Changing a nanobody's contacts with a DUF1048 domain-containing protein

The target is a DUF1048 domain-containing protein from Bacilli, and the binder is a nanobody.

Target sequence: MVLDKISDLLAEKKDWQEMQNRAKKLPKDFYQAYRSIQKYMFKMGATDWHIFNDIIELFELAVVDGRSPAEVLGDDVATFADKLLSDNKEDWRNKYRQALNDYFAQK
Starting nanobody, the first parent: QVQLQESGGGLVQAGGSLRLSCAASGNRRSNSILGWYRQAPGKEREFVAAIIRLSITLYADSVKGRFTISRDNAKNTVYLQMNSLKPEDTAVYYCASYVGRYWGQGTQVTVSS

Co-folded model of the target and the binder:
């Protein structure tokens, strides 16, 4: 059980590195946008690094679609980042609410 | 592995509406990007719409204002509401998961004039 927790933490560290390597394969303008948004999100208290996978996947889609970072992110990049952070917090709230209700639904 | 199962296709007259559904199962990330592509006979598969988490959406210019993508994270299901359909929307519509680049088998949409 304690070893399971340590193993989970090490796996998360490895996943982080793989994600960062994936981001580096983006075209330079997309990679620069990714790094800027990531820095902003960390300053705004982001703790769930999986949110950065969503940005990378969106940018990969945009590259295939022939779109620029501006065309994907719009004029207010901070608003894009804030919406993604808000959605992520809502996902966590829903998970915790469900786990609590499931506990009491057991008879 | 992710399995994707589309439904809701059919025959509809121009100006009509259809709602496509895609249930995702298997390797489940609640926050992965889900979306739709379509392919008409003799044409390349083209992007239609995508949704990231709950509220961030992206649309092809050809469908903006007519199509709406949404998702129900509890059911791990994404929807494509298609309004004001035109004969040029006729295609096989594919659900896609961008984590692992998985595709469904497709559902036929046919819009008659």
């Amino acid at each position: 059980m304690v070893l399971d927790k340590i193993s989970d933490l090490l796996a998360e560290k490895k996943d982080w590195q793989e994600m960062q390597n994936r981001a580096k394969k983006l075209p330079k303008d997309f990679y620069q946008a990714y790094r800027s948004i990531q820095k902003y999100m960390f300053k705004m208290g982001a703790t769930d690094w999986h949110i950065f996978n969503d940005i990378i996947e969106l940018f990969e889609l945009a590259v295939v679609d022939g779109r620029s970072p501006a065309e994907v992110l719009g004029d207010d990049v901070a608003t894009f980042a804030d919406k993604l952070l808000s959605d992520n917090k809502e996902d966590w709230r829903n998970k915790y609410r469900q786990a609590l209700n499931d506990y009491f639904a057991q008879k | 592995q992710v399995q994707l199962q589309e439904s809701g296709g059919g025959l509809v007259q121009a100006g009509g509406s259809l709602r496509l559904s895609c249930a995702a199962s298997g390797n489940r990330r609640s926050n992965s990007i889900l979306g739709w592509y379509r392919q008409a006979p003799g044409k390349e598969r083209e992007f239609v719409a995508a949704i990231i988490r709950l509220s961030i959406t992206l649309y092809a210019d050809s469908v903006k204002g007519r199509f709406t993508i949404s998702r129900d994270n509890a059911k791990n299901t994404v929807y494509l509401q298609m309004n004001s359909l035109k004969p040029e929307d006729t295609a096989v519509y594919y659900c896609a998961s961008y984590v692992g680049r998985y595709w469904g088998q497709g559902t036929q949409v046919t819009v008659s004039s």

Every structure and every outcome described here is computed by a model; none has been measured in an experiment. Residues are numbered sequentially along each chain.

What is the predicted binding verdict on S55K, a mutation in the nanobody's CDR2?

Unfavorable: weaker binding is expected, and the parent stays. In the parent, Ser55 hydrogen-bonds to the target's Asp87 through both its backbone and its side chain. The model finds no reliable placement for Lys55. A positive charge might seem to suit Asp87, but lysine is much longer than serine, and probably doesn't fit where the small hydroxyl side chain did.

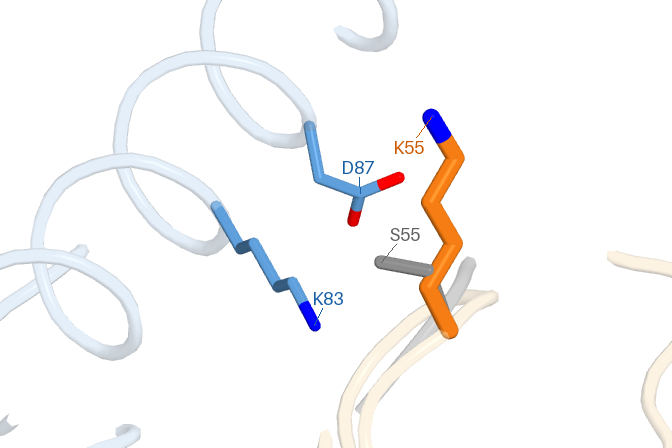
S55K in close-up, with target residues Lys83 and Asp87 (old side chain gray, new one orange, target blue). Throughout, dashed lines are the polar contacts of just the one model drawn; a bond that most other predictions lack is treated as absent in the text.

Would R29L, in CDR1, tighten or loosen the modelled grip on the target?

Neither, likely, so the parent is unchanged. Arg29 only grazes the target's His50 and Asn53, and Leu29 settles against nothing. The backbone hydrogen bond from the binder's Tyr59 to the target's Arg67 also disappears. The likely reason for the flat result is that this arginine contributes little in the parent, so there is little to lose.

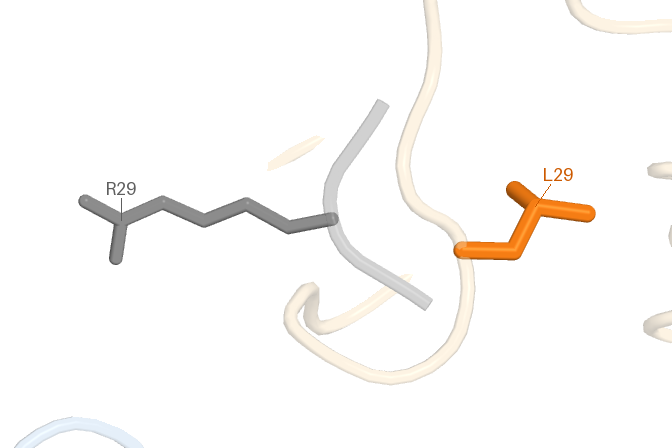
R29L, with the old binder laid onto the new pose; no target residue is close enough to be drawn.

Does the L58P/Y98F mutant, with one mutation in CDR2 and one in CDR3, represent a predicted improvement in binding?

No, a regression, and the parent stays. The binder's Leu58 packs against the target's Leu58 and Arg67, while Tyr98 packs against Glu57. Neither replacement is placed with confidence. Proline is rigid and shorter than leucine, and phenylalanine lacks tyrosine's hydroxyl, so either could plausibly hurt. The pair was made together, so the blame can't be divided.

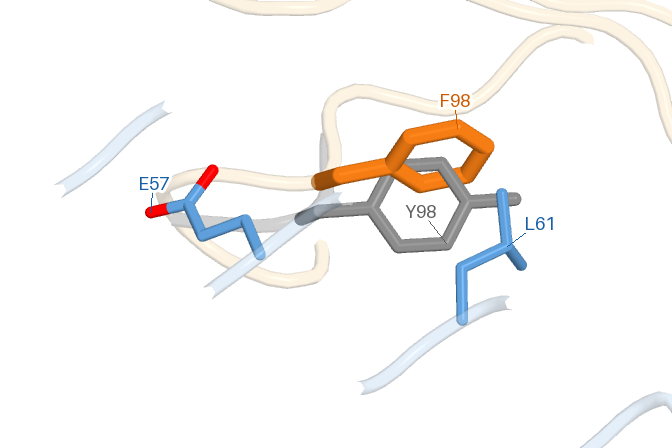
Y98F in close-up, with target residues Glu57 and Leu61.

Consider R29T/S32K, both in CDR1. Does the pair raise, lower or preserve predicted binding?

Preserves it, and the parent carries on. Arg29 again gives up only a light touch on His50 and Asn53, and Thr29 finds no lasting partner. Ser32 brushes Asp54 in the parent; Lys32 brushes Glu57 instead. Elsewhere, the binder's Tyr37 gains a hydrogen bond to Asp65, while Arg53 loses one to Asn88 and Tyr59 loses its backbone bond to Arg67. These small gains and losses may simply offset one another.

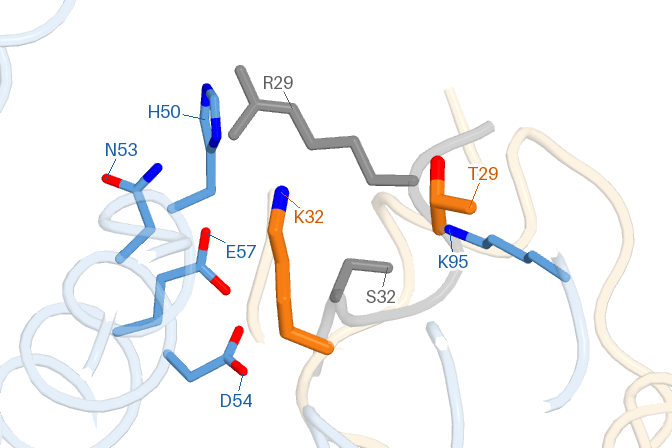
R29T and S32K in close-up, with target residues His50, Asn53, Asp54, Glu57 and Lys95.

What is the predicted verdict on V99K, in CDR3?

Indifferent: no real change, and the parent stays. Val99 lightly touches Glu57. Lys99 ends up near the target's Arg22, which carries the same positive charge. That would be expected to cost something, yet no cost appears in the prediction, and the contacts don't show what makes up for it.

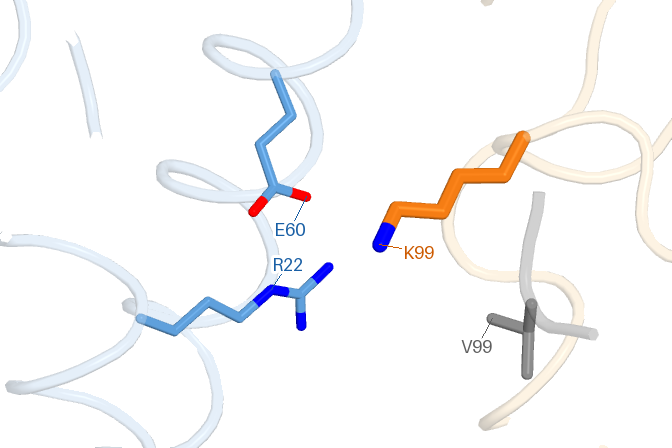
V99K, with the old binder laid onto the new pose and target residues Arg22 and Glu60.

Would I56V, in CDR2, tighten or loosen the predicted grip?

Neither, likely; the parent is kept. Ile56 packs on Phe80, Lys83 and Leu84 of the target, and Val56 packs on the same three. The binder's Phe47 also gains packing on Arg67. Valine is only slightly smaller than isoleucine and just as greasy, which probably explains why the swap is tolerated.

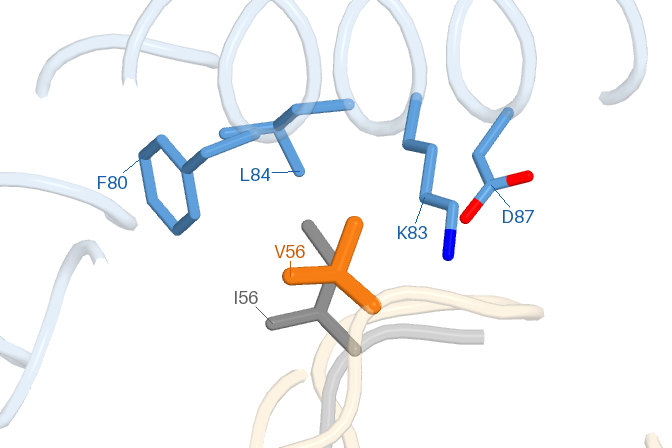
I56V in close-up, with target residues Phe80, Lys83, Leu84 and Asp87.

Does N31S/V99P, joining a CDR1 mutation to a CDR3 mutation, represent a predicted improvement?

Yes, an improvement, and this mutant becomes the parent. Asn31 grazes Asp54; Ser31 grazes both Asp54 and Glu57. Val99 merely touches Glu57, whereas Pro99 packs on it. Nearby, Tyr98 adds packing on Glu60, Phe47 packs on Arg67, and Tyr37 hydrogen-bonds to Asp65. The fuller set of contacts fits the gain, but the trial doesn't show which mutation deserves the credit.

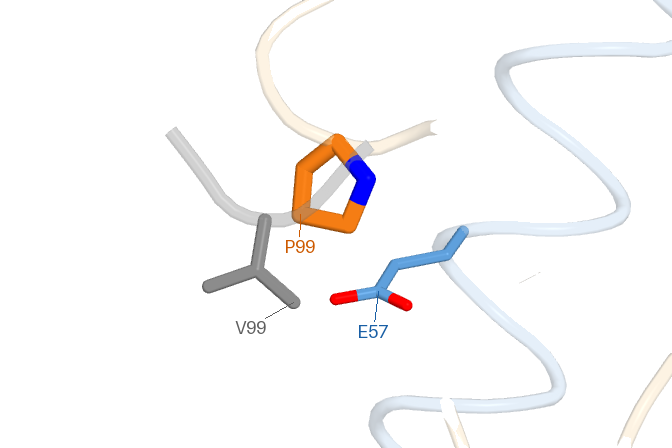
V99P in close-up, with target residue Glu57.

Consider I52V/R53Y, neighbors in CDR2. Does the pair raise, lower or preserve predicted binding?

Lowers it, so the parent stays. Ile52 packs on the target's Leu58, while Val52 makes only light contact with Leu58, Leu84 and Asp87. Arg53 forms salt bridges with Asp54 and Asp91, which uncharged Tyr53 can't replace, although it packs widely and hydrogen-bonds to Asp54 and Asn88. The whole pose also shifts, and Ile33 loses its packing on Leu58 and Leu61. Loss of the positive charge beside two aspartates is a likely factor, but the smaller residue at 52 may share the blame.

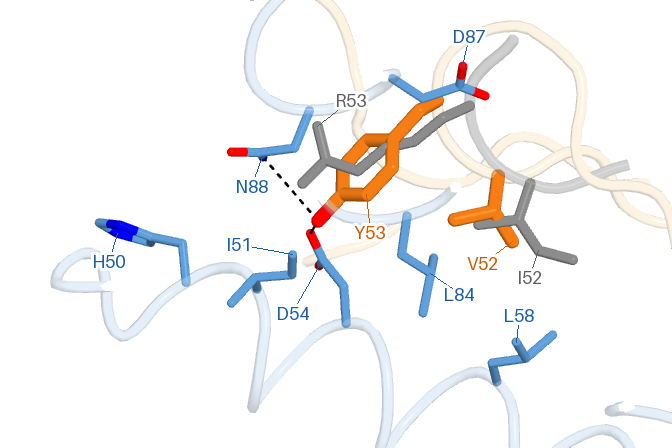
I52V and R53Y in close-up, with target residues His50, Ile51, Asp54, Leu58, Leu84, Asp87 and Asn88.

What is the predicted verdict on R28I/R101M, one mutation in CDR1 and the other in CDR3?

Favorable: stronger binding is expected, and this mutant is the new parent. Position 28 has no steady contact before or after. Arg101 gives up a salt bridge with Asp65, and Met101 only brushes Leu61. The binder's Leu58 gains packing on the target's Leu58, but Arg53 loses its packing on Leu84 and its hydrogen bond to Asn88. On paper this looks like a loss, so the contacts don't explain the gain, and the two mutations aren't separated.

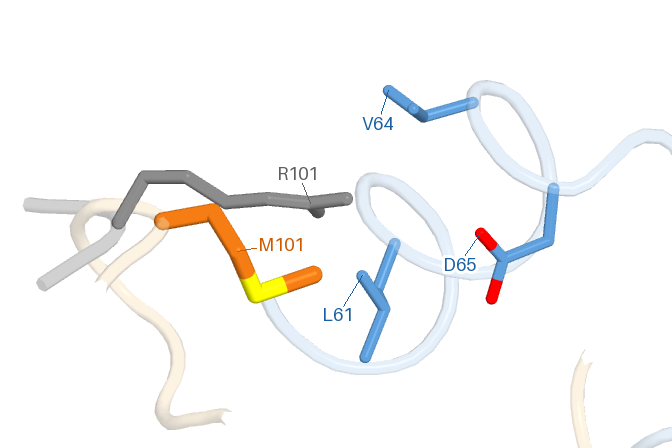
R101M in close-up, with target residues Leu61, Val64 and Asp65.

Would I56L/M101D, in CDR2 and CDR3, tighten or loosen the modelled grip?

Loosen it; the parent remains. Leu56 keeps the packing on Phe80, Lys83 and Leu84 and even adds a backbone hydrogen bond to Asp87. Met101 loses its light touch on Leu61, and Asp101 gains nothing steady in return. A negative charge is probably a poor match for a spot near a leucine and the acidic Asp65. That makes M101D the likelier culprit, though the trial doesn't isolate it.

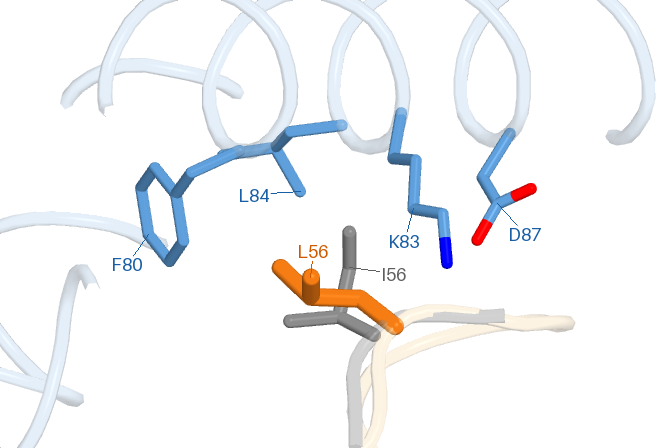
I56L in close-up, with target residues Phe80, Lys83, Leu84 and Asp87.

Does S30H/I52F, in CDR1 and CDR2, represent a predicted improvement?

No, a large regression, and the parent stays. Ser30 lightly touches Asp91, and Ile52 packs on the target's Leu58. Neither His30 nor Phe52 is placed with confidence. Both new side chains are bulkier than the old ones, so crowding is a reasonable guess, but the mutations can't be told apart.

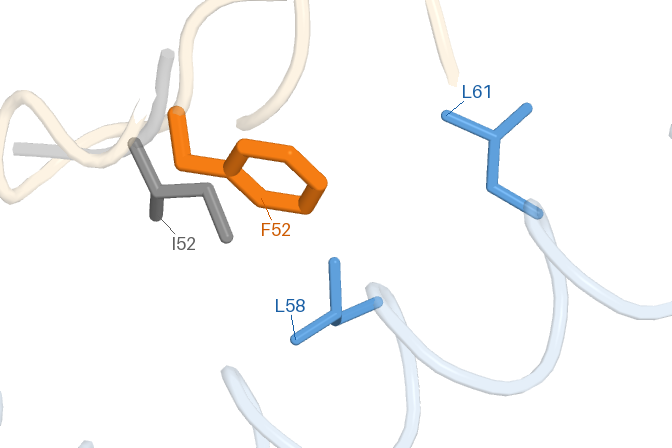
I52F in close-up, with target residues Leu58 and Leu61.

Consider R29Y/I56N, in CDR1 and CDR2. Does the pair raise, lower or preserve predicted binding?

Lowers it, leaving the parent in place. Arg29 in this parent forms a salt bridge with Glu57, and Tyr29 has no steady contact. Ile56 packs on Phe80, Lys83 and Leu84; Asn56 keeps the first two, loses Leu84, and uses its side chain to hydrogen-bond to the backbone of Phe80. Ser32 also gains a hydrogen bond to Glu57. The likely costs are a lost charge pair and a polar group on a greasy patch, in unknown proportion.

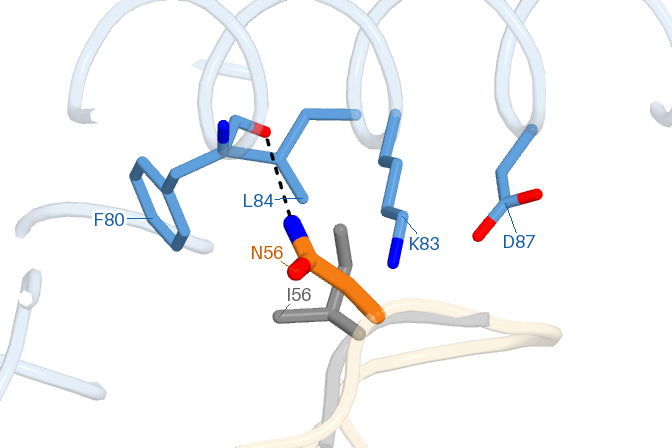
I56N in close-up, with target residues Phe80, Lys83, Leu84 and Asp87.

What is the predicted verdict on S31H/P99V, in CDR1 and CDR3?

Unfavorable: much weaker binding is expected, and the parent stays. Ser31 brushes Asp54 and Glu57, while His31 has no steady contact. Val99 still packs on Glu57, as Pro99 does. Around them, Arg29 loses its salt bridge with Glu57 and Tyr37 its packing on Asp65, though Arg53 gains packing on Leu84. The lost charge pair may contribute, but the contacts don't fully account for so large a drop, or say which mutation drives it.

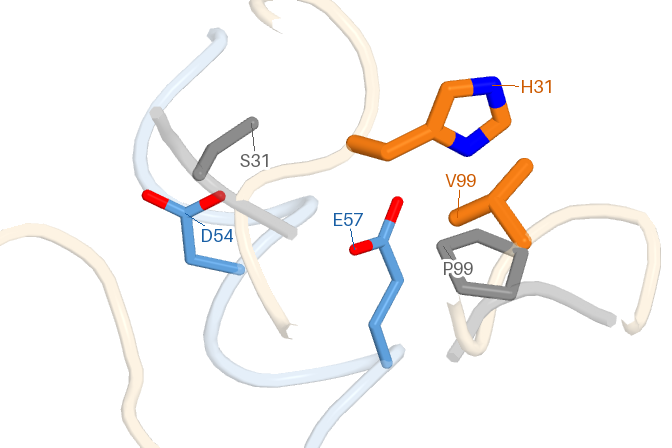
S31H and P99V in close-up, with target residues Asp54 and Glu57.

Would I52L, a single mutation in CDR2, tighten or loosen the predicted grip?

Tighten it, and this mutant becomes the parent. Ile52 packs only on the target's Leu58; Leu52 packs on Asp54, Leu58 and Leu84. In exchange, Leu54 loses its packing on Asp87 and Glu90, and the binder's Leu58 its packing on the target's Leu58. Leucine has the same size and greasiness as isoleucine but a different shape, which probably lets it reach more of this surface. With only one mutation, the predicted gain belongs to it.

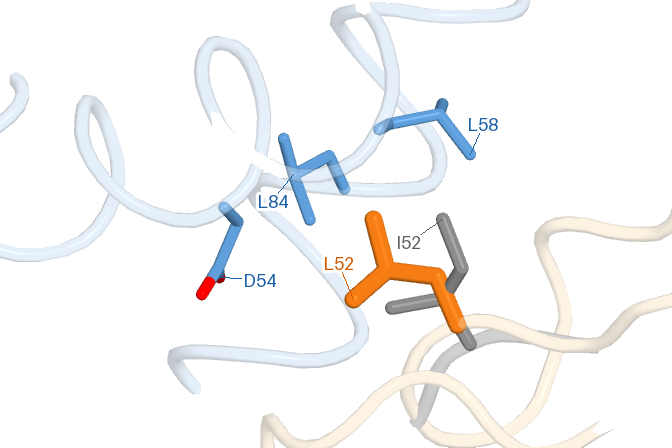
I52L in close-up, with target residues Asp54, Leu58 and Leu84.

Does S55V/P99R, in CDR2 and CDR3, represent a predicted improvement?

No, a large regression; the parent is retained. Ser55 loses both hydrogen bonds to Asp87, and Val55 packs on Lys83 and Asp87 instead. Pro99 gives up its packing on Glu57. Arg99 forms a salt bridge with Glu60 but lies close to the like-charged Arg22. Ile33, Tyr37 and Phe47 also lose packing on Leu61, Asp65 and Arg67 respectively. Valine's inability to hydrogen-bond through its side chain is a likely part of the loss, but the share due to each mutation is unknown.

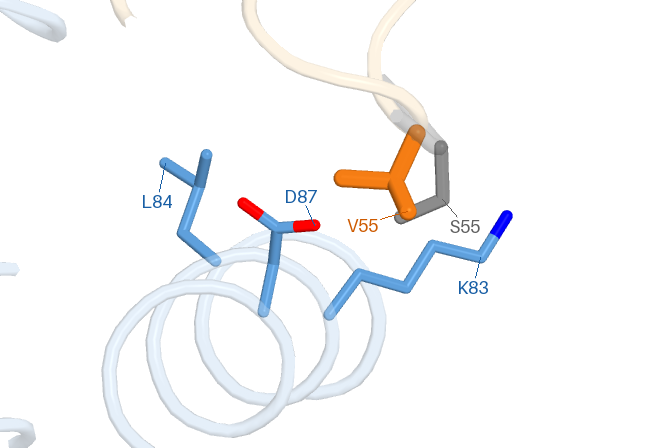
S55V in close-up, with target residues Lys83, Leu84 and Asp87.

Consider I33L/R53G, in CDR1 and CDR2. Does the pair raise, lower or preserve predicted binding?

Lowers it, by a wide margin, and the parent stays. Ile33 packs on Glu57, Leu58 and Leu61; Leu33 loses Leu61. Arg53 has salt bridges with Asp54 and Asp91 and packs on Asp87, while Gly53 just grazes Asp87. Arg29 switches its salt bridge from Glu57 to Asp54, and Tyr37 loses its contacts with Asp65. Glycine has no side chain to supply the missing charge, a probable major cost, though I33L may add to it.

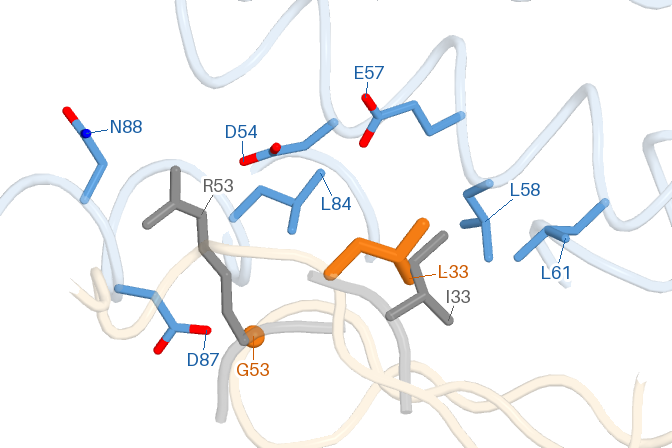
I33L and R53G in close-up, with target residues Asp54, Glu57, Leu58, Leu61, Leu84, Asp87 and Asn88.

What is the predicted verdict on L54V, a single mutation in CDR2?

Favorable: stronger binding is expected, and the mutant becomes the parent. Val54 keeps the backbone hydrogen bond to Asp87 that Leu54 makes. Met101 now packs on Leu61, while Ser30 loses a hydrogen bond to Asp91. The smaller side chain may let the loop settle better, but the contact changes are too mixed to prove it.

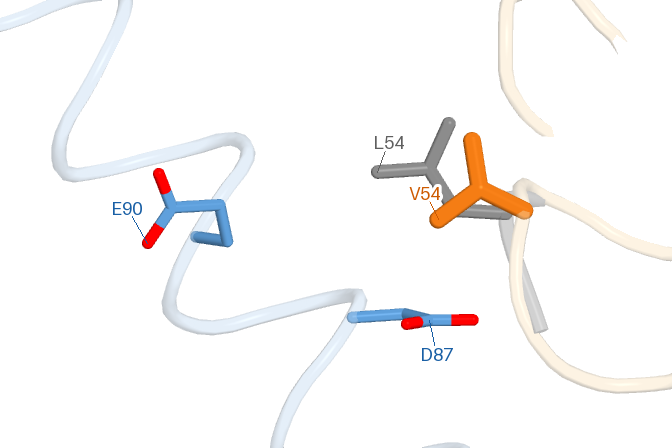
L54V in close-up, with target residues Asp87 and Glu90.

This last parent is the best design overall, and it is predicted to bind far better than the starting nanobody. It carries R28I, N31S, I52L, L54V, V99P and R101M.

Final nanobody: QVQLQESGGGLVQAGGSLRLSCAASGNIRSSSILGWYRQAPGKEREFVAAILRVSITLYADSVKGRFTISRDNAKNTVYLQMNSLKPEDTAVYYCASYPGMYWGQGTQVTVSS

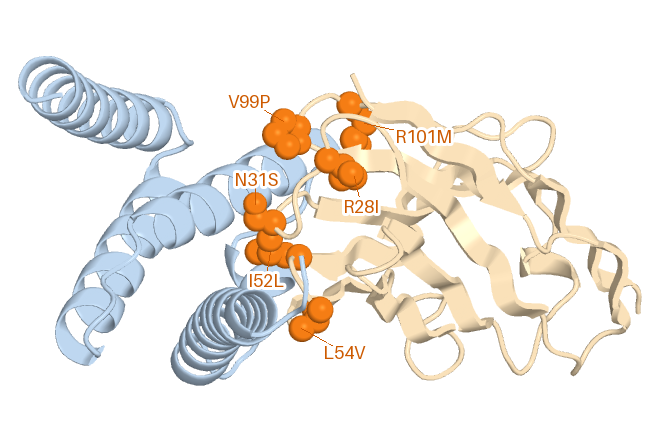
The whole final complex, with the target pale blue, the binder pale orange, and the side chains that differ from the start as orange spheres.

What does this target want from a binder? Its modelled site is mostly helical, with greasy residues (Leu58, Leu61, Phe80, Leu84) set among acidic ones (Asp54, Glu57, Glu60, Asp65, Asp87, Asp91). The predictions favor a CDR2 that serves both. Position 52 wants a medium-sized greasy side chain, and leucine is the best supported, since it was tested alone. Position 56 also wants a greasy one: valine matches isoleucine, while asparagine appears only in a weaker pair. Position 53 favors arginine facing the aspartates; both mutants without it are weaker, though each carries a second mutation. Position 55 favors serine, which hydrogen-bonds to Asp87; lysine alone weakens the predicted binding. At 54, valine is preferred to leucine, with the backbone bond to Asp87 kept.

In the other loops the lessons are less certain. Proline at 99 and methionine at 101 arrive in improved pairs, and the pairs that replace them do worse, yet neither residue was tested alone. Ile33 and Tyr98 pack on the target in the final design, and the mutants that change them are weaker, again in pairs. Arg29 is dispensable in the first parent but later pairs with Glu57, so its value may depend on its surroundings. The predictions advise against bulk or long side chains where a small residue fits closely, acidic groups near the target's own acids, and giving up Arg53's charge. They also caution against counting contacts alone: R28I/R101M is favored despite losing a salt bridge.